# Side-chain substitutions at an antibody interface with a Tupanvirus autophagy-related protein

The surface that the binder covers on this autophagy-related protein from Tupanvirus comprises one face of a helix, neighbouring strand residues and the surrounding loops. The binder is an antibody Fv, made of a heavy and a light variable domain.

Target sequence: MNKNKLTLGEKCIQIYPNKIPIIVNLKNINVTNFNNKFLVENDIEMSYVLVIIRRKIRIAHNESLCMFIGNNLVDSPDLVSTFYSKYKNQNDGCLHITVCKQNIFGK

Starting design: VH: QVQLQESGPGLVKPSETLSLTCTVSGSSLSYYAFHWVRQPPGKGLEGLGVIFAGILEEYNSALMSRVTISKDNSKSQVSLKMSSLTAADTAVYYCARSSLLSNDQVWGQGTTVTVSS VL: DIQMTQSPSSLSASLGDRVTISCSASQGDSDYFNWYQQKPDGTVKLLIYYASKLASGVPSRFSGSGSGTDYTLTISSLQPEDIATYYCQQDDFDLWTFGGGTKLEIK

Predicted structure:
Amino acid sequence: MNKNKLTLGEKCIQIYPNKIPIIVNLKNINVTNFNNKFLVENDIEMSYVLVIIRRKIRIAHNESLCMFIGNNLVDSPDLVSTFYSKYKNQNDGCLHITVCKQNIFGK
Amino acid sequence: QVQLQESGPGLVKPSETLSLTCTVSGSSLSYYAFHWVRQPPGKGLEGLGVIFAGILEEYNSALMSRVTISKDNSKSQVSLKMSSLTAADTAVYYCARSSLLSNDQVWGQGTTVTVSS
Amino acid sequence: DIQMTQSPSSLSASLGDRVTISCSASQGDSDYFNWYQQKPDGTVKLLIYYASKLASGVPSRFSGSGSGTDYTLTISSLQPEDIATYYCQQDDFDLWTFGGGTKLEIK
């Protein structure tokens, strides 16, 4: 174990111990200069993360977004902390979320 | 109804760390963005940073600039820490709440910080 | 590095006058462009958001226009309570960037 190297998640938690480090991956959504790294409070619902993402990426107002963690659709109002405990990436200590448009399955 | 009140030291020495607190009444901290803005004497407004409803966006690392913004939901407080103070940091410091779902804003009255030996 | 150039820096006008204040962004195609009023006592409030929409409780004599890099605030008939300094601002998700301000005085 390399004790002198902290992952992104470990650095964030060392400075902000009550926050959840999140990495957001946009799938088939083109946004210039998207900063995909966030720290969220442990009491925030997953749905609110999507509210933030919509603001940042300026998609068409009539397009729906979906969130995934791996292959699992996020369709519940559970807290980010609940998903972090279950799905955090062990290599970087962050929760990886994929955001895509609802109609990505074809038209 | 919603009120924001800044508080902190009036006088701080160079090289020290400034700590300011914004106390929020009549509102929860959740689902809002909180900004810190300062105004040096005779000068314009200058944004210092934001905390988005529990989200702090940081490039590559949490080891960024001399400014740190945090919140404490149990105390209904948003905080600013600023290290390595100089006389150029003398200003009135404001906190402001904005909504991500609407465009209403609430500003504090400001608190004066003087950086002097 | 976005810079906001606001003009004029100061303005003296009579009651009932039409007042125009200009702001240019060095870069930007963000729709999140705001105007603020700061009263002499230091009180700050939002006047215009999304370039042209009036904030709640703002008199209809205030209007905003523009897009891209060039924006304008207009007061159609100057009132005594409009003595203030006016700021343009671009909301860039991570940071509010303000113009230099326009101090408005009434003769």

Every structure and binding outcome described here is a computational prediction, not a measurement. Each trial alters the incumbent, the best design up to that point, and is compared with it. Binder residues are labelled heavy or light and are numbered sequentially along each chain, not by an antibody scheme.

## The heavy and light binding loops

Trial 1 puts valine in place of heavy Tyr31 (CDR-H1) and threonine in place of heavy Glu57 (CDR-H2), and gives a predicted loss. An aromatic ring and a negative charge are removed together. Neither the starting design nor the variant adopts a reliable position on the target, so contacts cannot explain the result.

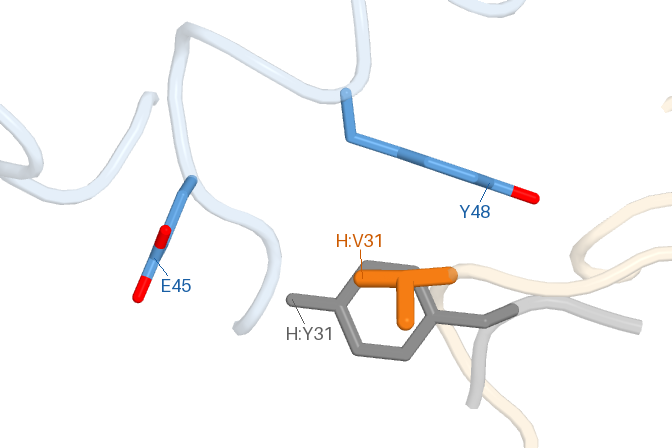
Valine in place of heavy Tyr31 near target Glu45 and Tyr48, with the old side chain gray, the new one orange and the target blue, as in all close-ups. Throughout, dashed lines are the polar contacts of just the one model drawn; a bond that most other predictions lack is treated as absent in the text.

Trial 2, with isoleucine in place of heavy Tyr59 (CDR-H2) and serine in place of light Asp94 (CDR-L3), leaves predicted binding about the same. This pair also removes a ring and a carboxylate, and the placement stays uncertain. The starting design remains the incumbent.

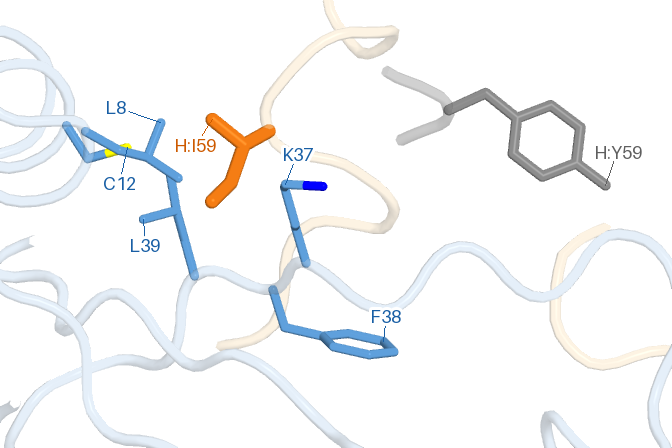
Isoleucine in place of heavy Tyr59 near target Leu8, Cys12 and Phe38, with the old binder laid onto the new pose.

In trial 3, lysine in place of heavy Leu100 (CDR-H3) is predicted to be harmful. A charged side chain costs more to bury than leucine, which may be the reason, although neither complex is defined well enough to show it.

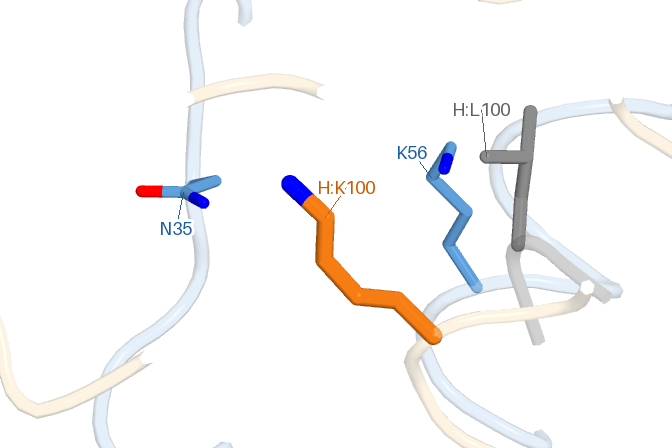
Lysine in place of heavy Leu100 near target Asn35 and Lys56, with the old binder laid onto the new pose.

Trial 4 combines histidine in place of heavy Tyr32 (CDR-H1) with leucine in place of light Asp91 (CDR-L3), and the variant is predicted to bind more weakly. One ring shrinks and an acid becomes hydrophobic, but no dependable contacts indicate which change matters.

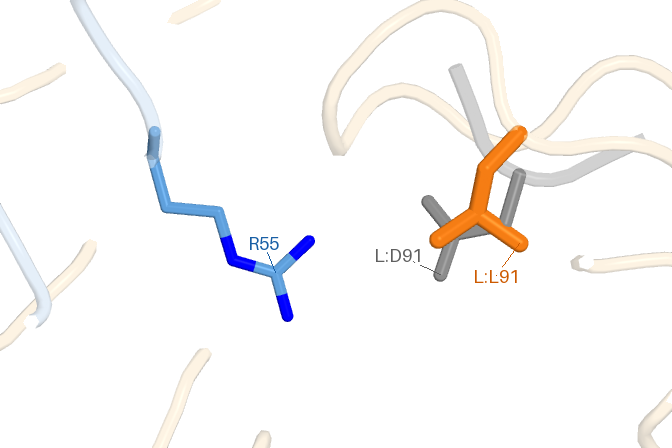
Leucine in place of light Asp91 near target Arg55, with the old binder laid onto the new pose.

Glycine in place of heavy Ile55 (CDR-H2) and glutamine in place of light Ala55 (CDR-L2) produce a predicted loss in trial 5. Glycine removes hydrophobic surface and loosens the backbone, though with the placement unresolved either explanation is conjecture.

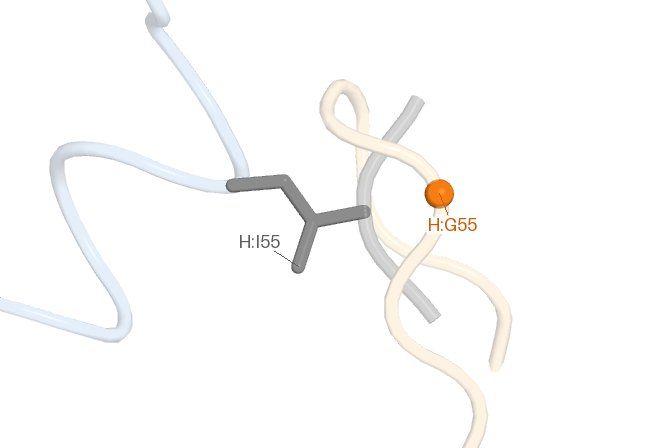
Glycine in place of heavy Ile55, with the old binder laid onto the new pose and no target residue close enough to draw.

Trial 6 tests methionine in place of heavy Leu56 (CDR-H2), which is predicted to be harmless but no improvement. The flexible side chain has a definite modelled position against the hydrophobic target residues Phe38, Val40 and Ile52, where the incumbent has no reliable contacts. These contacts bring no evident advantage, and leucine is retained.

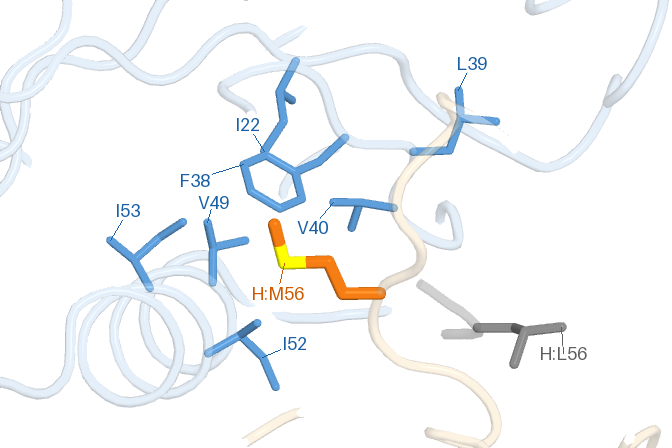
Methionine in place of heavy Leu56 near target Phe38, Val40 and Ile52, with the old binder laid onto the new pose.

Trial 7 puts lysine in place of heavy Tyr31 and glycine in place of light Phe93 (CDR-L3), and gives a predicted gain. The previously uncertain complex is now defined: heavy Lys31 rests against target Tyr48, and light Gly93 grazes target Arg55 and Lys56. Removing the phenyl ring may let CDR-L3 approach the helix, but the contributions cannot be separated. Both substitutions pass into the new incumbent.

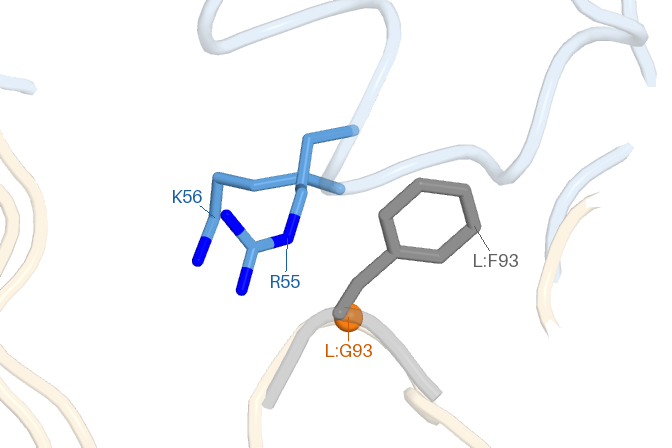
Glycine in place of light Phe93 near target Arg55 and Lys56, with the old binder laid onto the new pose.

## CDR-H2 and CDR-H3 at the target strand and helix

In trial 8, glycine in place of heavy Ile55 and aspartate in place of heavy Glu58, both in CDR-H2, cause a large predicted loss. In the incumbent, heavy Ile55 covers target Phe38, Val40 and Ile52, while the backbone of heavy Glu58 hydrogen-bonds to target Asn35. The variant has no dependable placement. Loss of hydrophobic cover is a plausible cause, consistent with trial 5, although neither trial tests glycine alone.

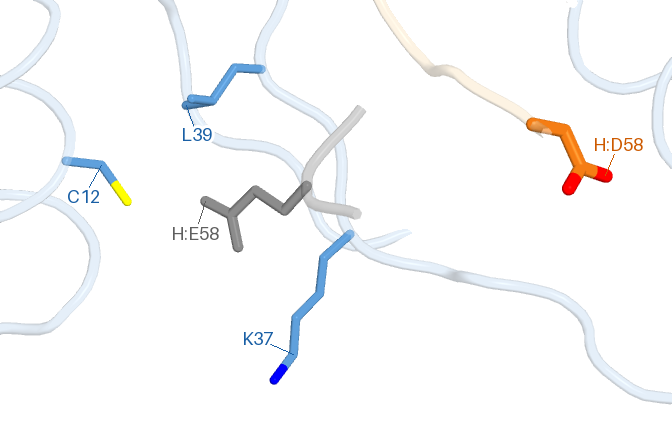
Aspartate in place of heavy Glu58 near target Cys12, Lys37 and Leu39, with the variant laid onto the earlier pose.

With glutamate in place of heavy Ser98 (CDR-H3), the design in trial 9 is predicted to bind more tightly. Serine scarcely reaches target Arg55, whereas the longer, negatively charged glutamate forms a salt bridge with it. A close approach of like charges, between heavy framework Lys71 and target Lys19, also disappears. The gain belongs to this single substitution, probably through the new charge pair, and it is carried forward.

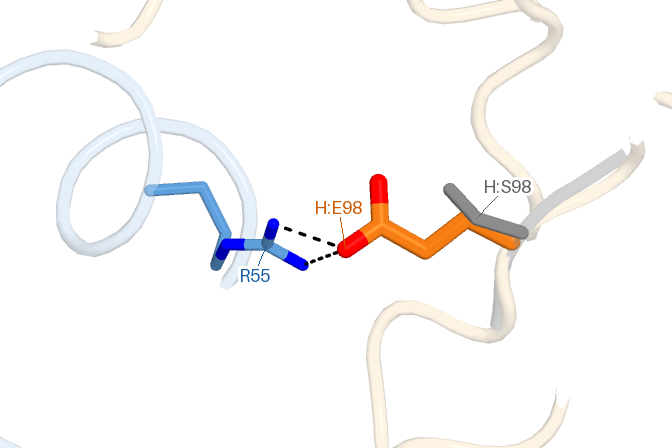
Glutamate in place of heavy Ser98 beside target Arg55.

Trial 10 introduces isoleucine in place of heavy Gly54 (CDR-H2) and aspartate in place of heavy Leu100, a pair predicted to be very harmful. Beforehand, heavy Gly54 shares a backbone hydrogen bond with target Glu41, and heavy Leu100 lies against target Val51 and Arg55. Afterwards, the binder cannot be placed reliably. The branched isoleucine may crowd the strand, and aspartate probably suits the nonpolar contact poorly, echoing the lysine of trial 3.

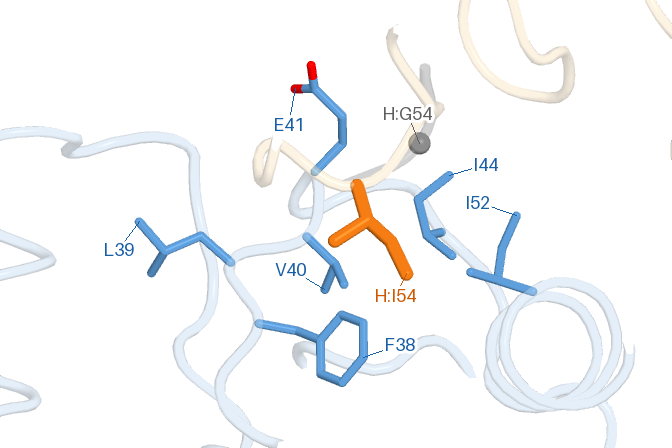
Isoleucine in place of heavy Gly54 near target Val40, Glu41, Ile44 and Ile52.

Lysine in place of heavy Ala53 (CDR-H2) and threonine in place of heavy Tyr59 give a large predicted loss in trial 11. Where alanine only brushes target Glu41, lysine forms a salt bridge, and its backbone hydrogen-bonds to target Tyr48. Heavy position 59 has no persistent contact in either design. Heavy Glu57, however, loses its packing against target Phe38, suggesting a loop disturbance that outweighs the new bonds.

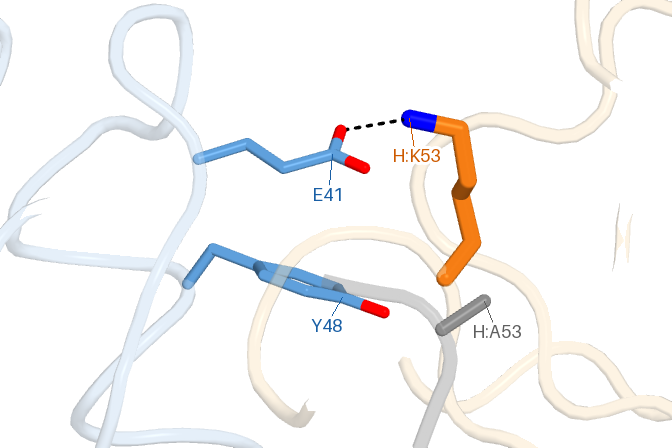
Lysine in place of heavy Ala53 near target Glu41 and Tyr48.

## The CDR1 loops and the surface around target Glu41

Trial 12 pairs asparagine in place of heavy Ser30 (CDR-H1) with serine in place of light Asp31 (CDR-L1), and is predicted to be helpful. Heavy Ser30 only skims target Glu41, Asp43 and Ile44; the longer asparagine lies against that glutamate and hydrogen-bonds to the aspartate. Light Ser31 preserves its predecessor's packing with target Ala60 and His61 and the hydrogen bonds to the latter, while light Tyr32 gains a hydrogen bond to the target Arg54 backbone. Both substitutions join the incumbent.

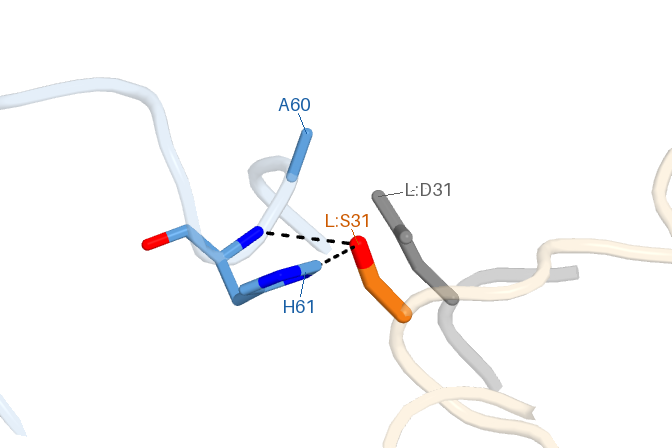
Serine in place of light Asp31 beside target Ala60 and His61.

In trial 13, methionine in place of heavy Gly54 and glutamate in place of light Asp94 yield a design predicted to bind much more weakly. Methionine keeps the backbone bond to target Glu41 and adds contact with target Ile44, Tyr48 and Ile52, but heavy Asn30 loses its packing against target Glu41. The salt bridge from light Asp94 to target Lys56 dwindles to a marginal contact despite the conserved charge. Crowding at the first site or mismatched reach at the second could be responsible.

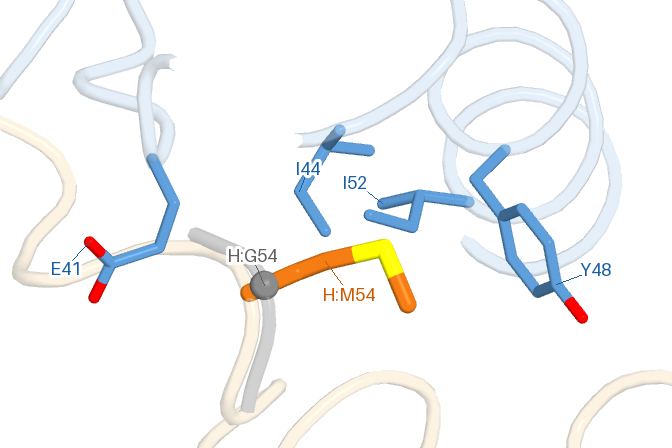
Methionine in place of heavy Gly54 among target Glu41, Ile44, Tyr48 and Ile52.

Trial 14 puts alanine in place of heavy Gly54 and asparagine in place of heavy Tyr59, for a predicted gain. Alanine retains the backbone bond to target Glu41 and meets target Ile44 and Tyr48. Heavy Tyr59, which in this incumbent contacts target Cys12 and Tyr16, gives way to an asparagine that just reaches target Asn35.

Packing also appears between heavy Lys31 and target Ile44, heavy Leu100 and target Ile52, and light Tyr32 and target Arg55. A methyl group may fill a small space without displacing its neighbours, though the asparagine could also contribute. Both substitutions are kept.

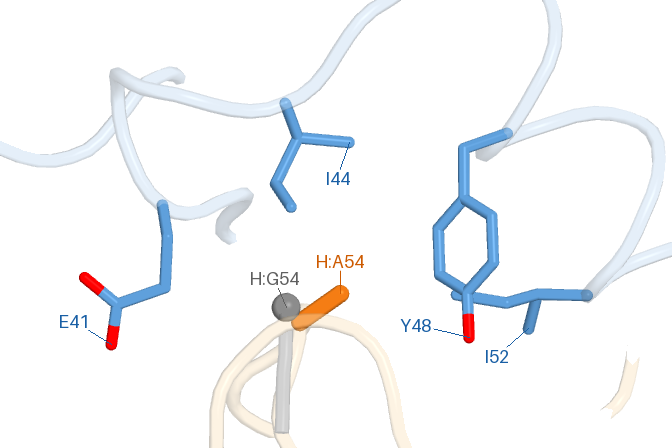
Alanine in place of heavy Gly54 among target Glu41, Ile44, Tyr48 and Ile52.

## The target helix and its flanking loops

Valine in place of heavy Phe52 (CDR-H2) and asparagine in place of light Tyr50 (CDR-L2) are together predicted to be harmful in trial 15. Phenylalanine spans target Ile52, Arg55 and Lys56, whereas valine reaches only the isoleucine. Light Asn50 keeps little of the tyrosine's contact with target His61, and light Tyr32 loses its bond to the target Arg54 backbone. The smaller side chains probably leave too much surface uncovered.

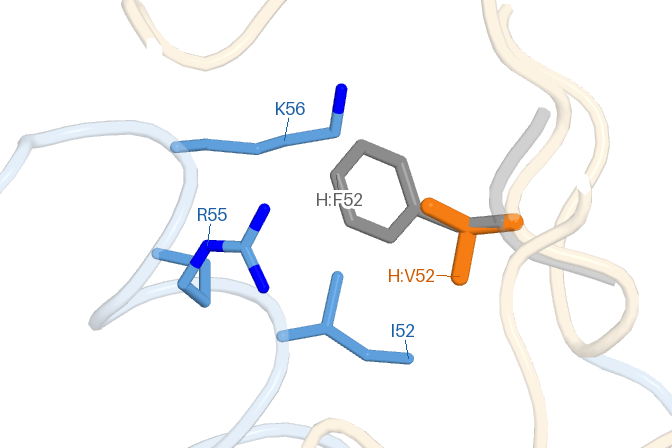
Valine in place of heavy Phe52 near target Ile52, Arg55 and Lys56.

Trial 16, with glutamate in place of heavy Lys31 and glutamine in place of heavy Phe52, brings a large predicted loss. Heavy position 31 keeps its backbone hydrogen bond to target Tyr48 but loses packing with target Ile44 and a salt bridge to target Glu45. Glutamine retains only a trace of the ring's contacts, at target Ile52, and heavy Glu57 no longer lies against target Phe38. Charge reversal beside an acid and reduced hydrophobic contact may both contribute.

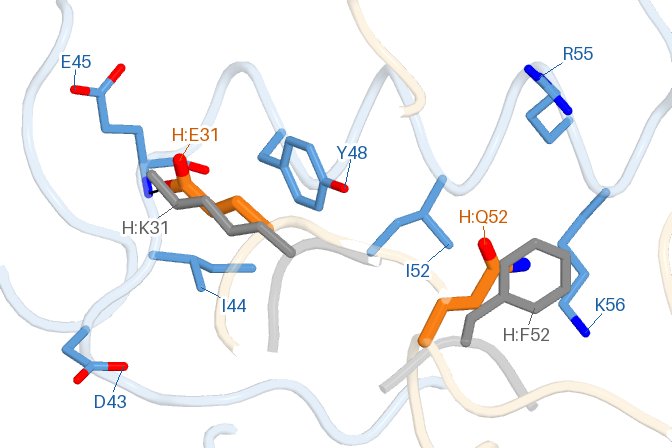
Glutamate in place of heavy Lys31 and glutamine in place of heavy Phe52, near target Glu45, Tyr48, Ile52 and Lys56.

In trial 17, arginine in place of heavy Ala54 and histidine in place of light Tyr50 are predicted to be very harmful. Histidine maintains contact with target His61. Arginine keeps the backbone bond, gives up contact with target Tyr48 and forms salt bridges with target Glu41 and Asp43. Although heavy Ala53 and Leu100 gain contacts with target Tyr48, heavy Asn30 loses both its acidic partners and heavy Lys31 loses target Ile44. The long side chain appears to make its contacts at the expense of CDR-H1.

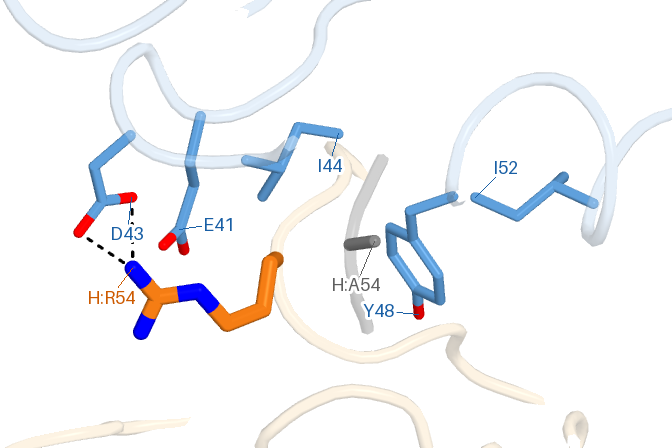
Arginine in place of heavy Ala54 near target Glu41, Asp43 and Ile44.

Trial 18 restores aspartate in place of light Ser31, with essentially no predicted change, and the incumbent stands. Both residues make the same contacts with target Ala60 and His61. The bond from light Tyr32 to the target Arg54 backbone is lost at little apparent cost. This suggests that heavy Asn30 supplies most of the predicted gain in trial 12, although the background now differs.

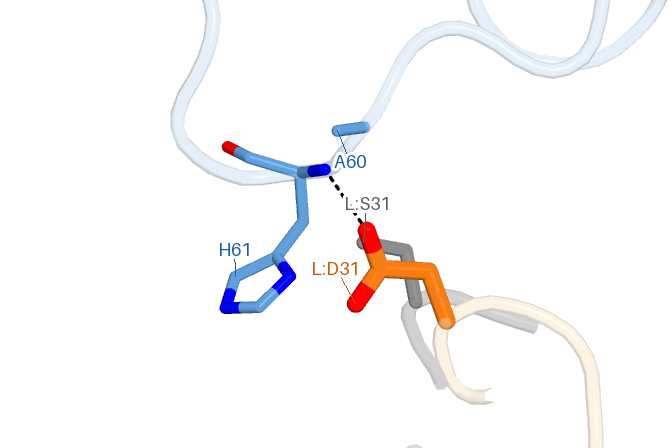
Aspartate in place of light Ser31 beside target Ala60 and His61.

## The interface as a whole

The best design is that of trial 14, which has a confidently modelled interface and is predicted to bind far more tightly than the start. It carries heavy Asn30, Lys31, Ala54, Asn59 and Glu98, with light Ser31 and Gly93.

Final design: VH: QVQLQESGPGLVKPSETLSLTCTVSGSSLNKYAFHWVRQPPGKGLEGLGVIFAAILEENNSALMSRVTISKDNSKSQVSLKMSSLTAADTAVYYCARESLLSNDQVWGQGTTVTVSS VL: DIQMTQSPSSLSASLGDRVTISCSASQGDSSYFNWYQQKPDGTVKLLIYYASKLASGVPSRFSGSGSGTDYTLTISSLQPEDIATYYCQQDDGDLWTFGGGTKLEIK

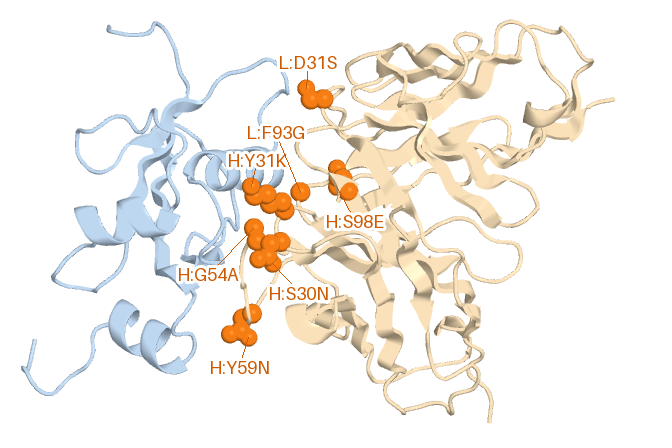
The final complex, with the target pale blue, the binder pale orange and the side chains that differ from the start as orange spheres.

The predictions favour a hydrophobic centre, with an aromatic ring at heavy position 52 and aliphatic side chains at heavy 55 and 100 covering target Phe38, Val51 and Ile52. Around it they favour complementary charges. Heavy Glu98 and light Asp91 pair with target Arg55, heavy Glu57 and light Asp94 with target Lys56, and heavy Lys31 with target Glu45. Of these charges, only heavy Glu98 is tested alone.

Near target Glu41, the preferred arrangement is a small residue at heavy 54, a neutral hydrogen-bonding side chain at heavy 30, and backbone bonds from CDR-H2 to the strand. Heavy 56 tolerates leucine or methionine in the starting background, and light 31 accepts serine or aspartate.

The predictions disfavour charge at heavy 100 and, on the evidence of paired substitutions, bulk at heavy 53 or 54, loss of hydrophobic surface at heavy 52 or 55, and an acid at heavy 31. An added salt bridge appears to be favoured only where it leaves the neighbouring packing and hydrogen bonds intact.